# Tuning a minibinder against a DUF2384 domain-containing protein

Our target was a DUF2384 domain-containing protein from Desulfovibrionales.

Target sequence: MENVTAELEAFVSGWDSCDAKAAFLLFRQTLETVNGVNLDFKARPGITYSLRGAHPAQQGRDLFALIDVIDDDPEQRWLSVCFYDDLVSDEQELGDWVPGGLMGEDARCFNVDEADEELVAYVVERIREAGAGAAK

Starting binder: NDNEPLFGEEDGDLFPFLYNVLKRKAKKVENFDEDDIEEARKILEDVMEILIKAGLAGVLTKKVIKKMLKILLGIMKKLKKERKNQ

The two are predicted to dock like this:
Amino acid sequence: MENVTAELEAFVSGWDSCDAKAAFLLFRQTLETVNGVNLDFKARPGITYSLRGAHPAQQGRDLFALIDVIDDDPEQRWLSVCFYDDLVSDEQELGDWVPGGLMGEDARCFNVDEADEELVAYVVERIREAGAGAAK
Amino acid sequence: NDNEPLFGEEDGDLFPFLYNVLKRKAKKVENFDEDDIEEARKILEDVMEILIKAGLAGVLTKKVIKKMLKILLGIMKKLKKERKNQ
Repeated sequence: MENVTAELEAFVSGWDSCDAKAAFLLFRQTLETVNGVNLDFKARPGITYSLRGAHPAQQGRDLFALIDVIDDDPEQRWLSVCFYDDLVSDEQELGDWVPGGLMGEDARCFNVDEADEELVAYVVERIREAGAGAAK
Repeated sequence: NDNEPLFGEEDGDLFPFLYNVLKRKAKKVENFDEDDIEEARKILEDVMEILIKAGLAGVLTKKVIKKMLKILLGIMKKLKKERKNQ
């Protein structure tokens, strides 16, 4: 069993302050408020740093949210926050439908790369929504 | 084996990366003329190189590469349509 907190903190401490980091930390904080959440973190330097949330109530699914830091250019990181398409309502159509994009099921993904307080708040609510759906 | 996962268990979360990076690179293409196939090839090769440099060449099976191309062409088709409607 991995020590998610230690690996995550090491990644965060080595990441210089920027808008993407601020958004990531807020999304992490939001994910941590989901009752019963299990966190997992996987580092793939040069590709992604992936923080995922899962809930033991889920059947056939190993996560409800995937928060990816895209690291193909470490000096210009950005975020992709993905959910199963049926766990979130994207009424403002700010995300992308990604057919087969999450373990073979359809995903809804949101890209965050600059300070956009409305988009960040919108994604925070999608994390809460997905977590509530996963817990049922 | 049409029902086999595209990626192994440890790499099941790589698909969103592939989709999003392909989309971001496709968005940077200014003109989708008769060079659409050549632009798609260039983007695909760039993403494959990123994976190879990160030591993930093993995920680049024929099945994965075909799926990446299909996704990329679909993204480019949608972008082409959206630009005409603006």

Every structure and every change in binding described here was computed by a model, not measured.

## Round 1: R24->H

We began in the binder's first helix, where R24, lying against the target's W78, became histidine. Predicted affinity held steady, so the starting design remained the incumbent, the one to beat. Histidine kept the W78 contact and also met the target's D113, suggesting that a polar ring could stand in for arginine in this design.

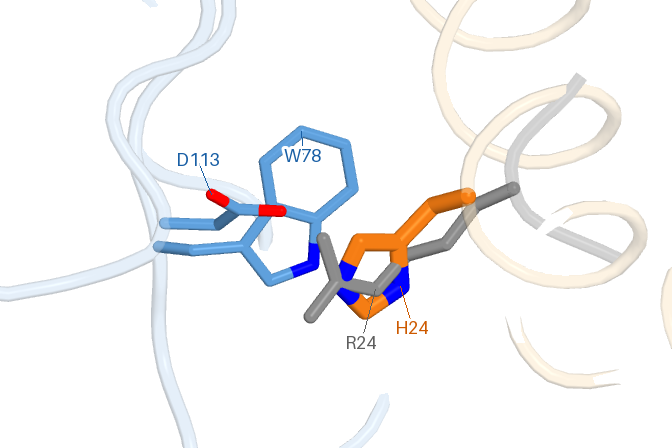
R24->H, with the old side chain in gray, the new one in orange, and target residues W78 and D113 in blue. Dashes in these pictures mark polar contacts in a single prediction; the description keeps to bonds found in a majority of the models.

## Round 2: L14->I

The binder's L14, which rested on the target's R44, was swapped for its isomer, isoleucine. Binding was predicted to stay much the same, and leucine remained. Isoleucine leaned on that same arginine, so where the side chain branched apparently mattered little.

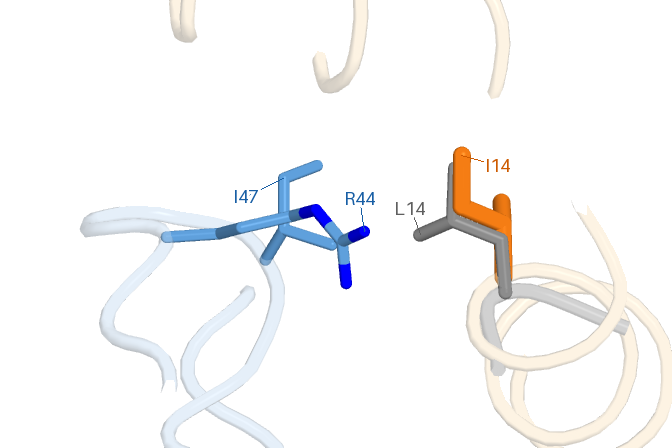
L14->I beside target residues R44 and I47.

## Round 3: K78->M

Over in the binder's third helix, methionine replaced K78, which had no lasting contact with the target. The swap was expected to leave affinity about where it was, and it was not kept. Methionine found no steady partner either, which probably explains why the lost charge went unnoticed.

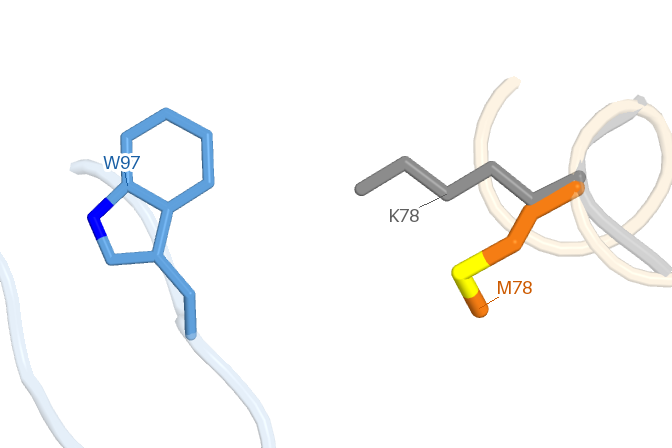
K78->M, shown with the target's W97.

## Round 4: D13->W

Back in the first helix, the binder's D13 formed a salt bridge with the target's R44 and sat against its L66. Putting tryptophan there was predicted to weaken binding, and the incumbent stood. The variant could not be placed reliably on the target, leaving us no new contacts to inspect. Plausibly, the large neutral ring both removed a charge pair and crowded the site.

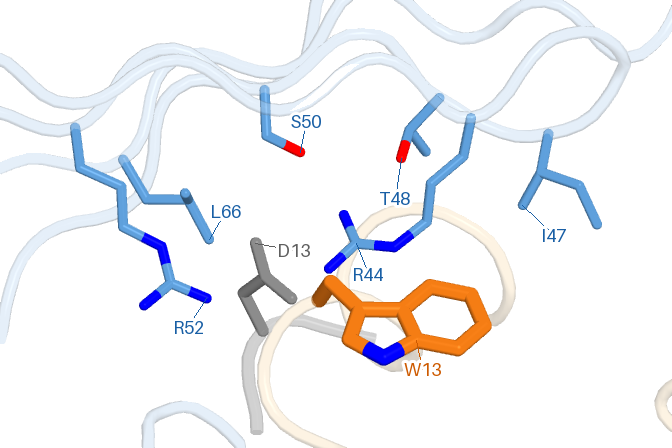
D13->W among target residues including R44, R52 and L66.

## Round 5: I50->V

In the binder's second helix, I50 lay against the target's D72, and this swap trimmed it to valine. Predicted affinity hardly moved, so isoleucine stayed. Valine only grazed the target's G46, I47 and D72, which suggests that the closer contact had been contributing little.

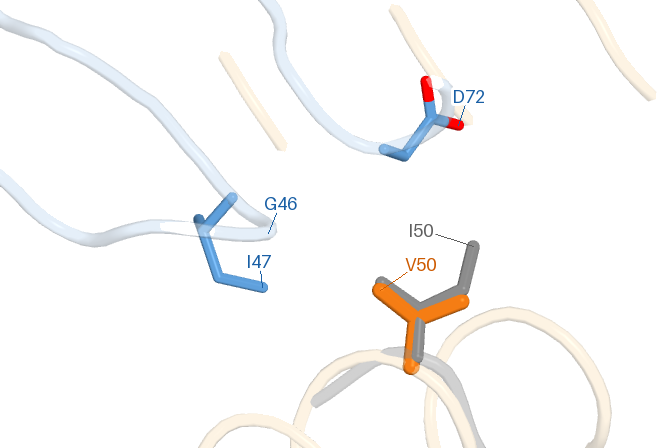
I50->V near the target's G46, I47 and D72.

## Round 6: V21->E

The binder's V21, in the first helix, just brushed the target's I70, D72 and W78. With glutamate in its place, predicted affinity fell sharply, and the swap was discarded. No dependable bound arrangement emerged. A reasonable guess is that the new carboxylate was repelled by D72 and poorly hydrated beside the hydrophobic I70 and W78.

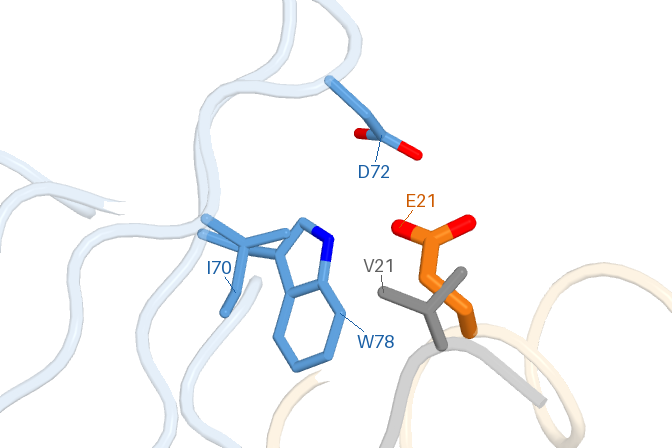
V21->E with target residues I70, D72 and W78.

## Round 7: F15->Y

Next, tyrosine added a hydroxyl to the binder's F15, a first-helix ring lying across the target's V98, G100 and G101. There was no appreciable change in predicted binding, and the incumbent held. Tyrosine kept the V98 and G101 contacts and hydrogen-bonded to the backbone of the target's P99. That bond may merely have repaid the cost of taking the hydroxyl out of water.

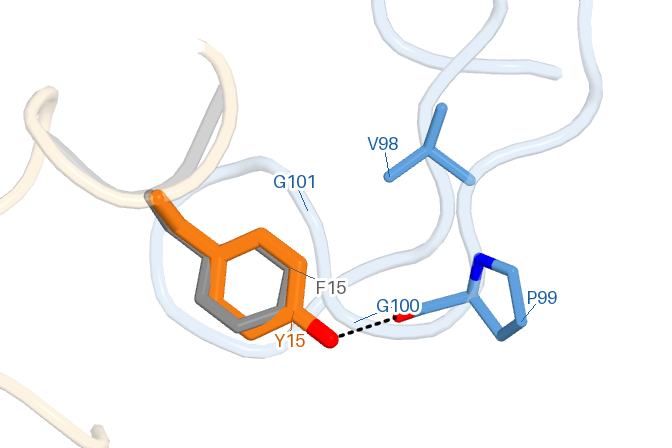
F15->Y alongside the target's V98, P99, G100 and G101.

## Round 8: E10->D

Early in the binder's first helix, E10 made backbone hydrogen bonds with the target's K42 and R44. Shortening it to aspartate left predicted affinity level, so glutamate stayed. The same bonds survived, as we might expect of interactions that depend little on side-chain length.

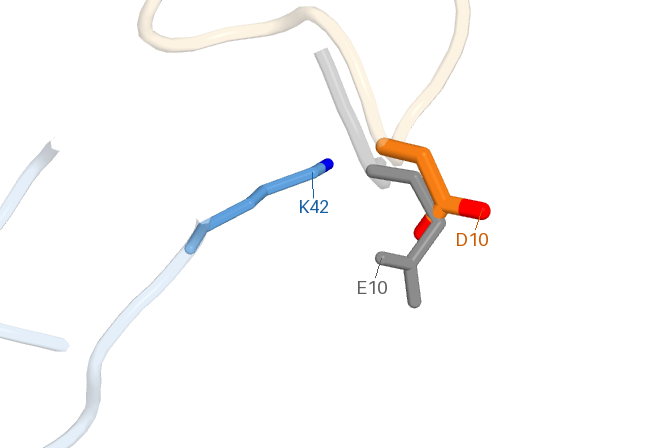
E10->D next to the target's K42.

## Round 9: K23->Y

Farther along that helix, tyrosine replaced the binder's K23, a salt-bridge partner of the target's D96. This was expected neither to enhance nor to reduce affinity, and it was set aside. Tyrosine settled against the target's W78. Among other shifts, the binder's Y19 gained a hydrogen bond to D96, and its R24 paired with the target's D72, perhaps making up for the lost bridge.

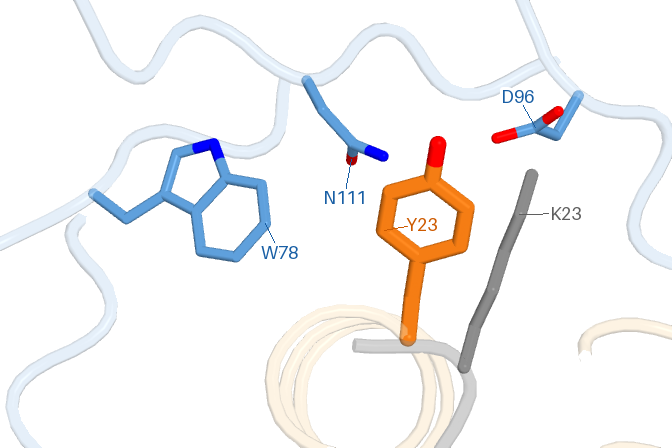
K23->Y with the target's W78, D96 and N111.

## Round 10: D11->Q

The binder's D11, also in the first helix, formed a salt bridge with the target's R44 before this swap made it a neutral glutamine. Predicted affinity was essentially unchanged, and aspartate remained. Glutamine hydrogen-bonded to the same arginine, so a polar contact seemed sufficient here.

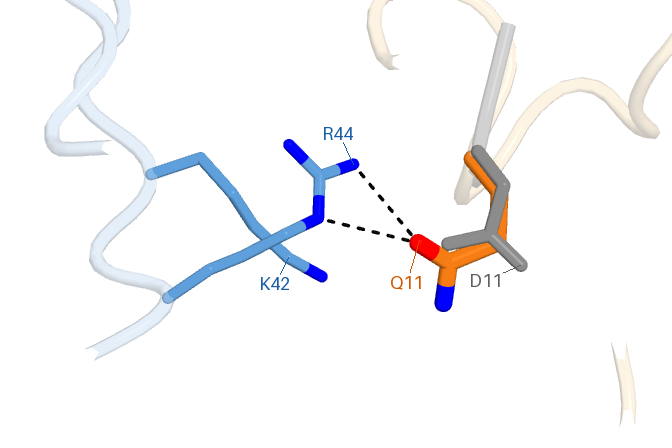
D11->Q near target residues K42 and R44.

## Round 11: E10->T

We returned to the binder's E10 and its backbone bonds with the target's K42 and R44, this time with threonine. Binding was predicted to be about as strong as before, and the incumbent stayed. Threonine had no persistent contact with the target, implying that those bonds were dispensable.

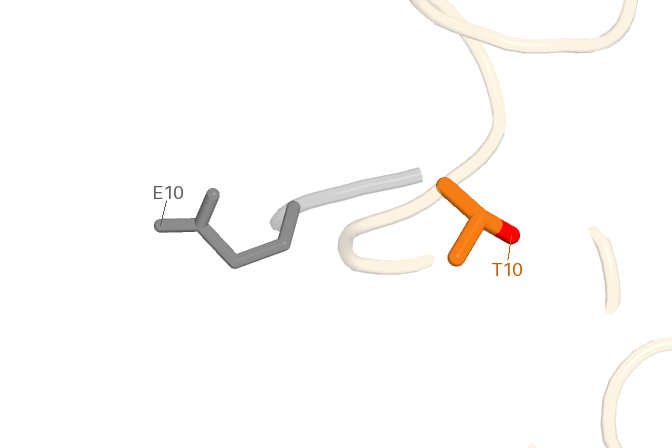
E10->T, with the old binder laid onto the new pose and no target residue close enough to draw.

## Round 12: N20->A

The binder's N20, in the first helix, touched the target's W78 and hydrogen-bonded to its S80. Cutting it back to alanine was predicted to boost binding greatly, and this variant became the incumbent.

Alanine kept the W78 contact and gave up the bond to S80. Elsewhere, the binder's D13 left the target's L66, met its M103 and gained a salt bridge to its K42. One reading is that burying the amide had cost more than its hydrogen bond returned, while a small methyl group let the helix settle more comfortably.

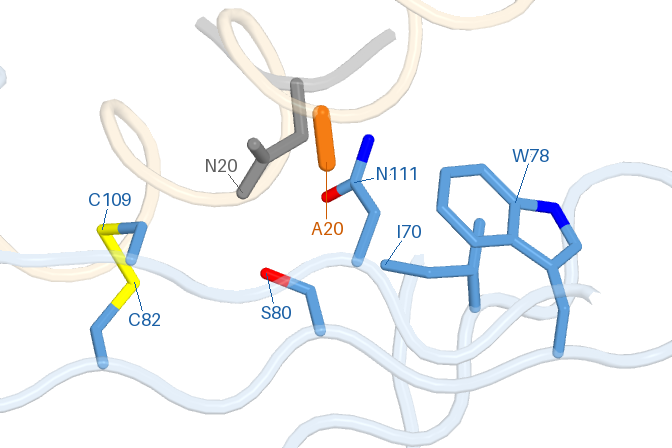
N20->A among target residues including W78, S80 and N111.

## Round 13: V21->F

Right beside the new alanine, phenylalanine replaced the binder's V21, still only skimming the target's I70, D72 and W78. Predicted affinity decreased, and valine was retained. The ring pressed against D72, while the binder's I50 lost that contact and its D13 lost the target's M103. Taken with the glutamate result, this suggests a site suited to a modest, uncharged side chain.

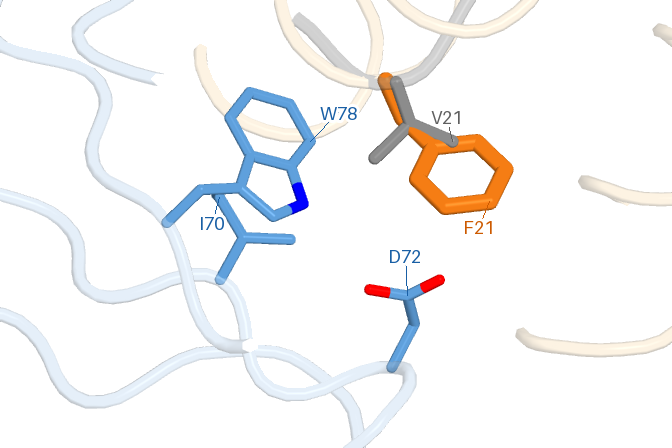
V21->F beside the target's I70, D72 and W78.

## Round 14: L56->M

In a binder loop, L56 rested on the target's I47 and was exchanged for the more flexible methionine. The swap made no real difference to predicted affinity and was not carried forward. Methionine held on to I47 and reached the target's R44, while the binder's D13 slipped off the target's M103. These changes were presumably minor or offsetting.

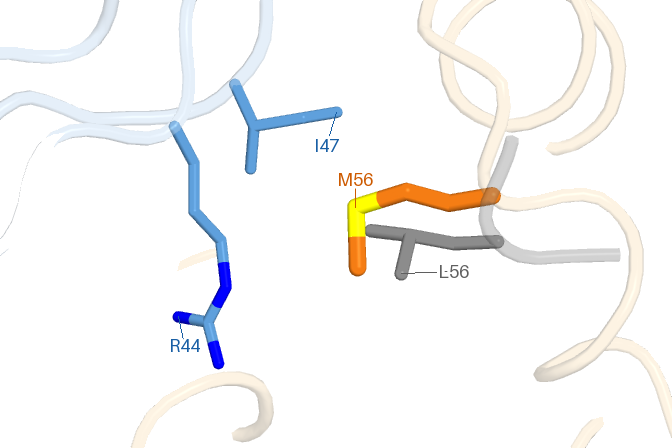
L56->M with target residues R44 and I47.

## Round 15: D11->E

In this incumbent, the binder's D11 made only glancing contact with the target's R44. Lengthening it to glutamate left predicted binding much as it was, so aspartate stayed. The contact remained faint, and the binder's D13 again lost the target's M103. As with glutamine, position 11 seemed undemanding about which polar residue it held.

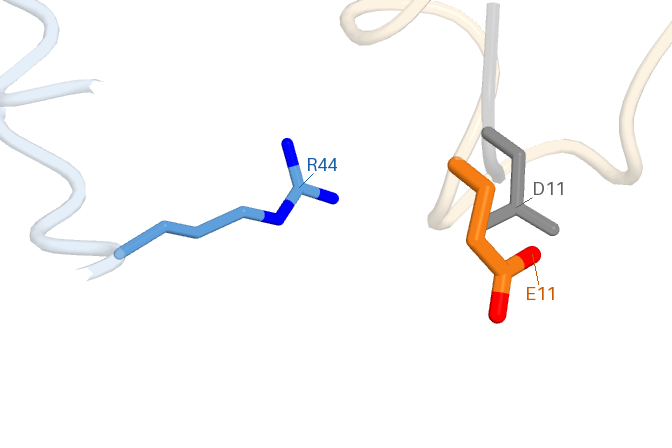
D11->E near the target's R44.

## Round 16: L51->A

Alanine then replaced L51, a residue in the binder's second helix that scarcely reached the target's I47. This was expected to reduce affinity, and the incumbent stood. Alanine made no steady target contact. The binder's F17 and Y19 picked up the target's D72 and C109, respectively, but its D13 lost the bridge to the target's K42. Leucine may have been bracing the binder's own helices, supporting the interface from behind.

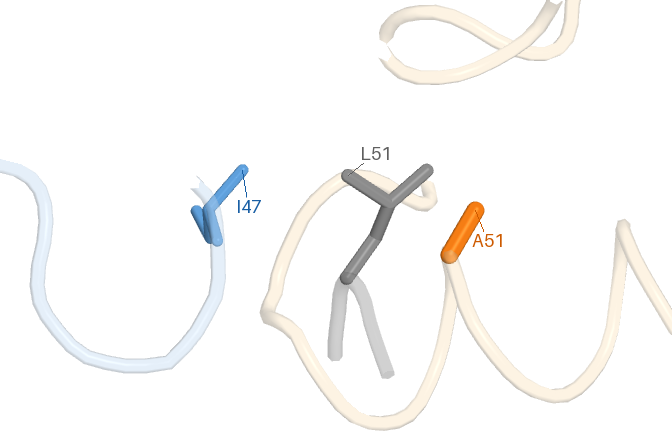
L51->A, shown with the target's I47.

## Round 17: D13->E

By now, the binder's D13 formed salt bridges with the target's K42, R44 and R52, and lay against R52 and M103. Glutamate, which offered the same charge on a longer arm, was predicted to diminish binding and was dropped. It kept R52 and touched the target's L66, but lost K42, R44 and M103. Together with the tryptophan result, this suggests that the basic cluster needed a carboxylate held at aspartate's shorter reach.

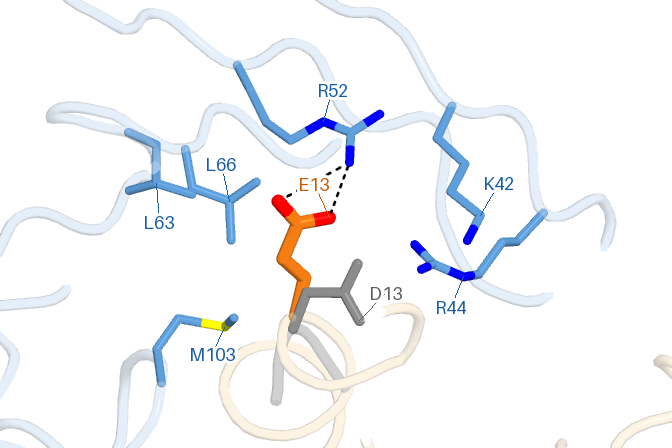
D13->E among target residues including K42, R44, R52 and L66.

## Round 18: G12->L

One position earlier, leucine replaced the binder's G12, which came just within reach of L102 and M103 in a target loop. Predicted affinity rose, and the swap joined N20->A in a new incumbent. Leucine nestled against M103, while the binder's D13 gave up that contact. A hydrophobic side chain probably suited the methionine better, and replacing flexible glycine may also have steadied the helix.

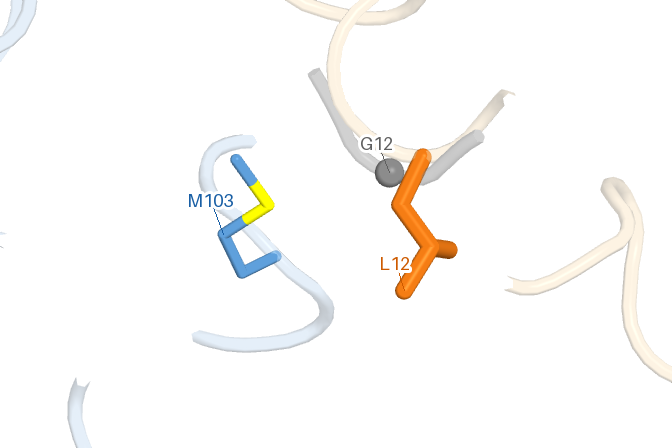
G12->L beside the target's M103.

## Round 19: R24->M

The binder's R24 now lay against the target's W78 and D113 and formed a salt bridge with the latter. Swapping it for methionine was predicted to weaken binding severely, so arginine stayed.

Methionine touched both neighbors but could not form the bridge. Hydrogen bonds also disappeared between the binder's E10, Y19 and A20 and the target's K42, D96 and N111, respectively. Since histidine had been tolerated without a salt bridge, the need may be for a polar group near D113, although histidine was tested in an earlier design.

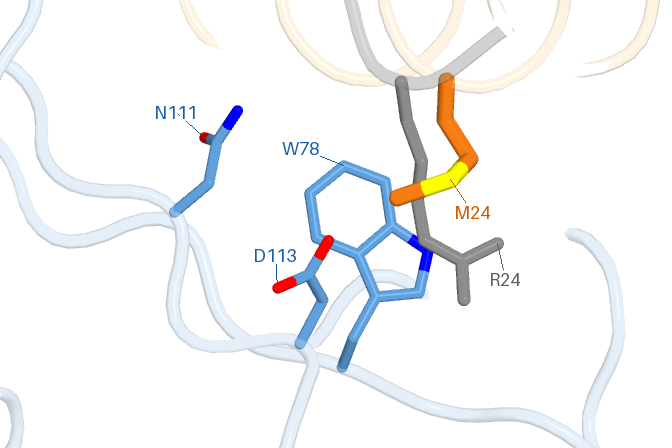
R24->M with target residues W78, N111 and D113.

## The resulting design

The best design overall carried N20->A + G12->L, and its predicted affinity was far above that of the start.

Final binder: NDNEPLFGEEDLDLFPFLYAVLKRKAKKVENFDEDDIEEARKILEDVMEILIKAGLAGVLTKKVIKKMLKILLGIMKKLKKERKNQ

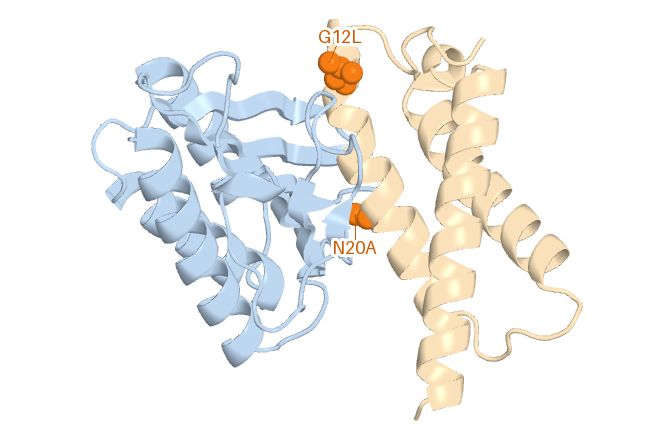
The whole final complex, with the target in pale blue, the binder in pale orange, and the side chains from N20->A + G12->L as orange spheres.

## What this target wants from a binder

So what should we take away? The predictions favored an interface carried by the binder's first helix: a small alanine at 20 against the target's W78, a hydrophobic leucine at 12 against its M103, a short aspartate at 13 among its K42, R44 and R52, and arginine at 24 beside its D113. The binder's P16 and F17 also covered a largely nonpolar surface, including the target's L66, C82, I47 and I70, though neither was varied.

There was more freedom at binder positions 10, 11, 14, 15, 23, 50, 56 and 78, where the swaps tried left predicted affinity about level, even when a hydrogen bond was added or a salt bridge removed.

The predictions argued against a longer or bulkier residue at binder position 13, an acid or a large ring at 21, nonpolar methionine at 24, and trimming the leucine at 51. The binder's V21 and L51 hardly met the target at all, yet the predictions favored keeping both, so a faint contact was no guarantee that a position was free to change.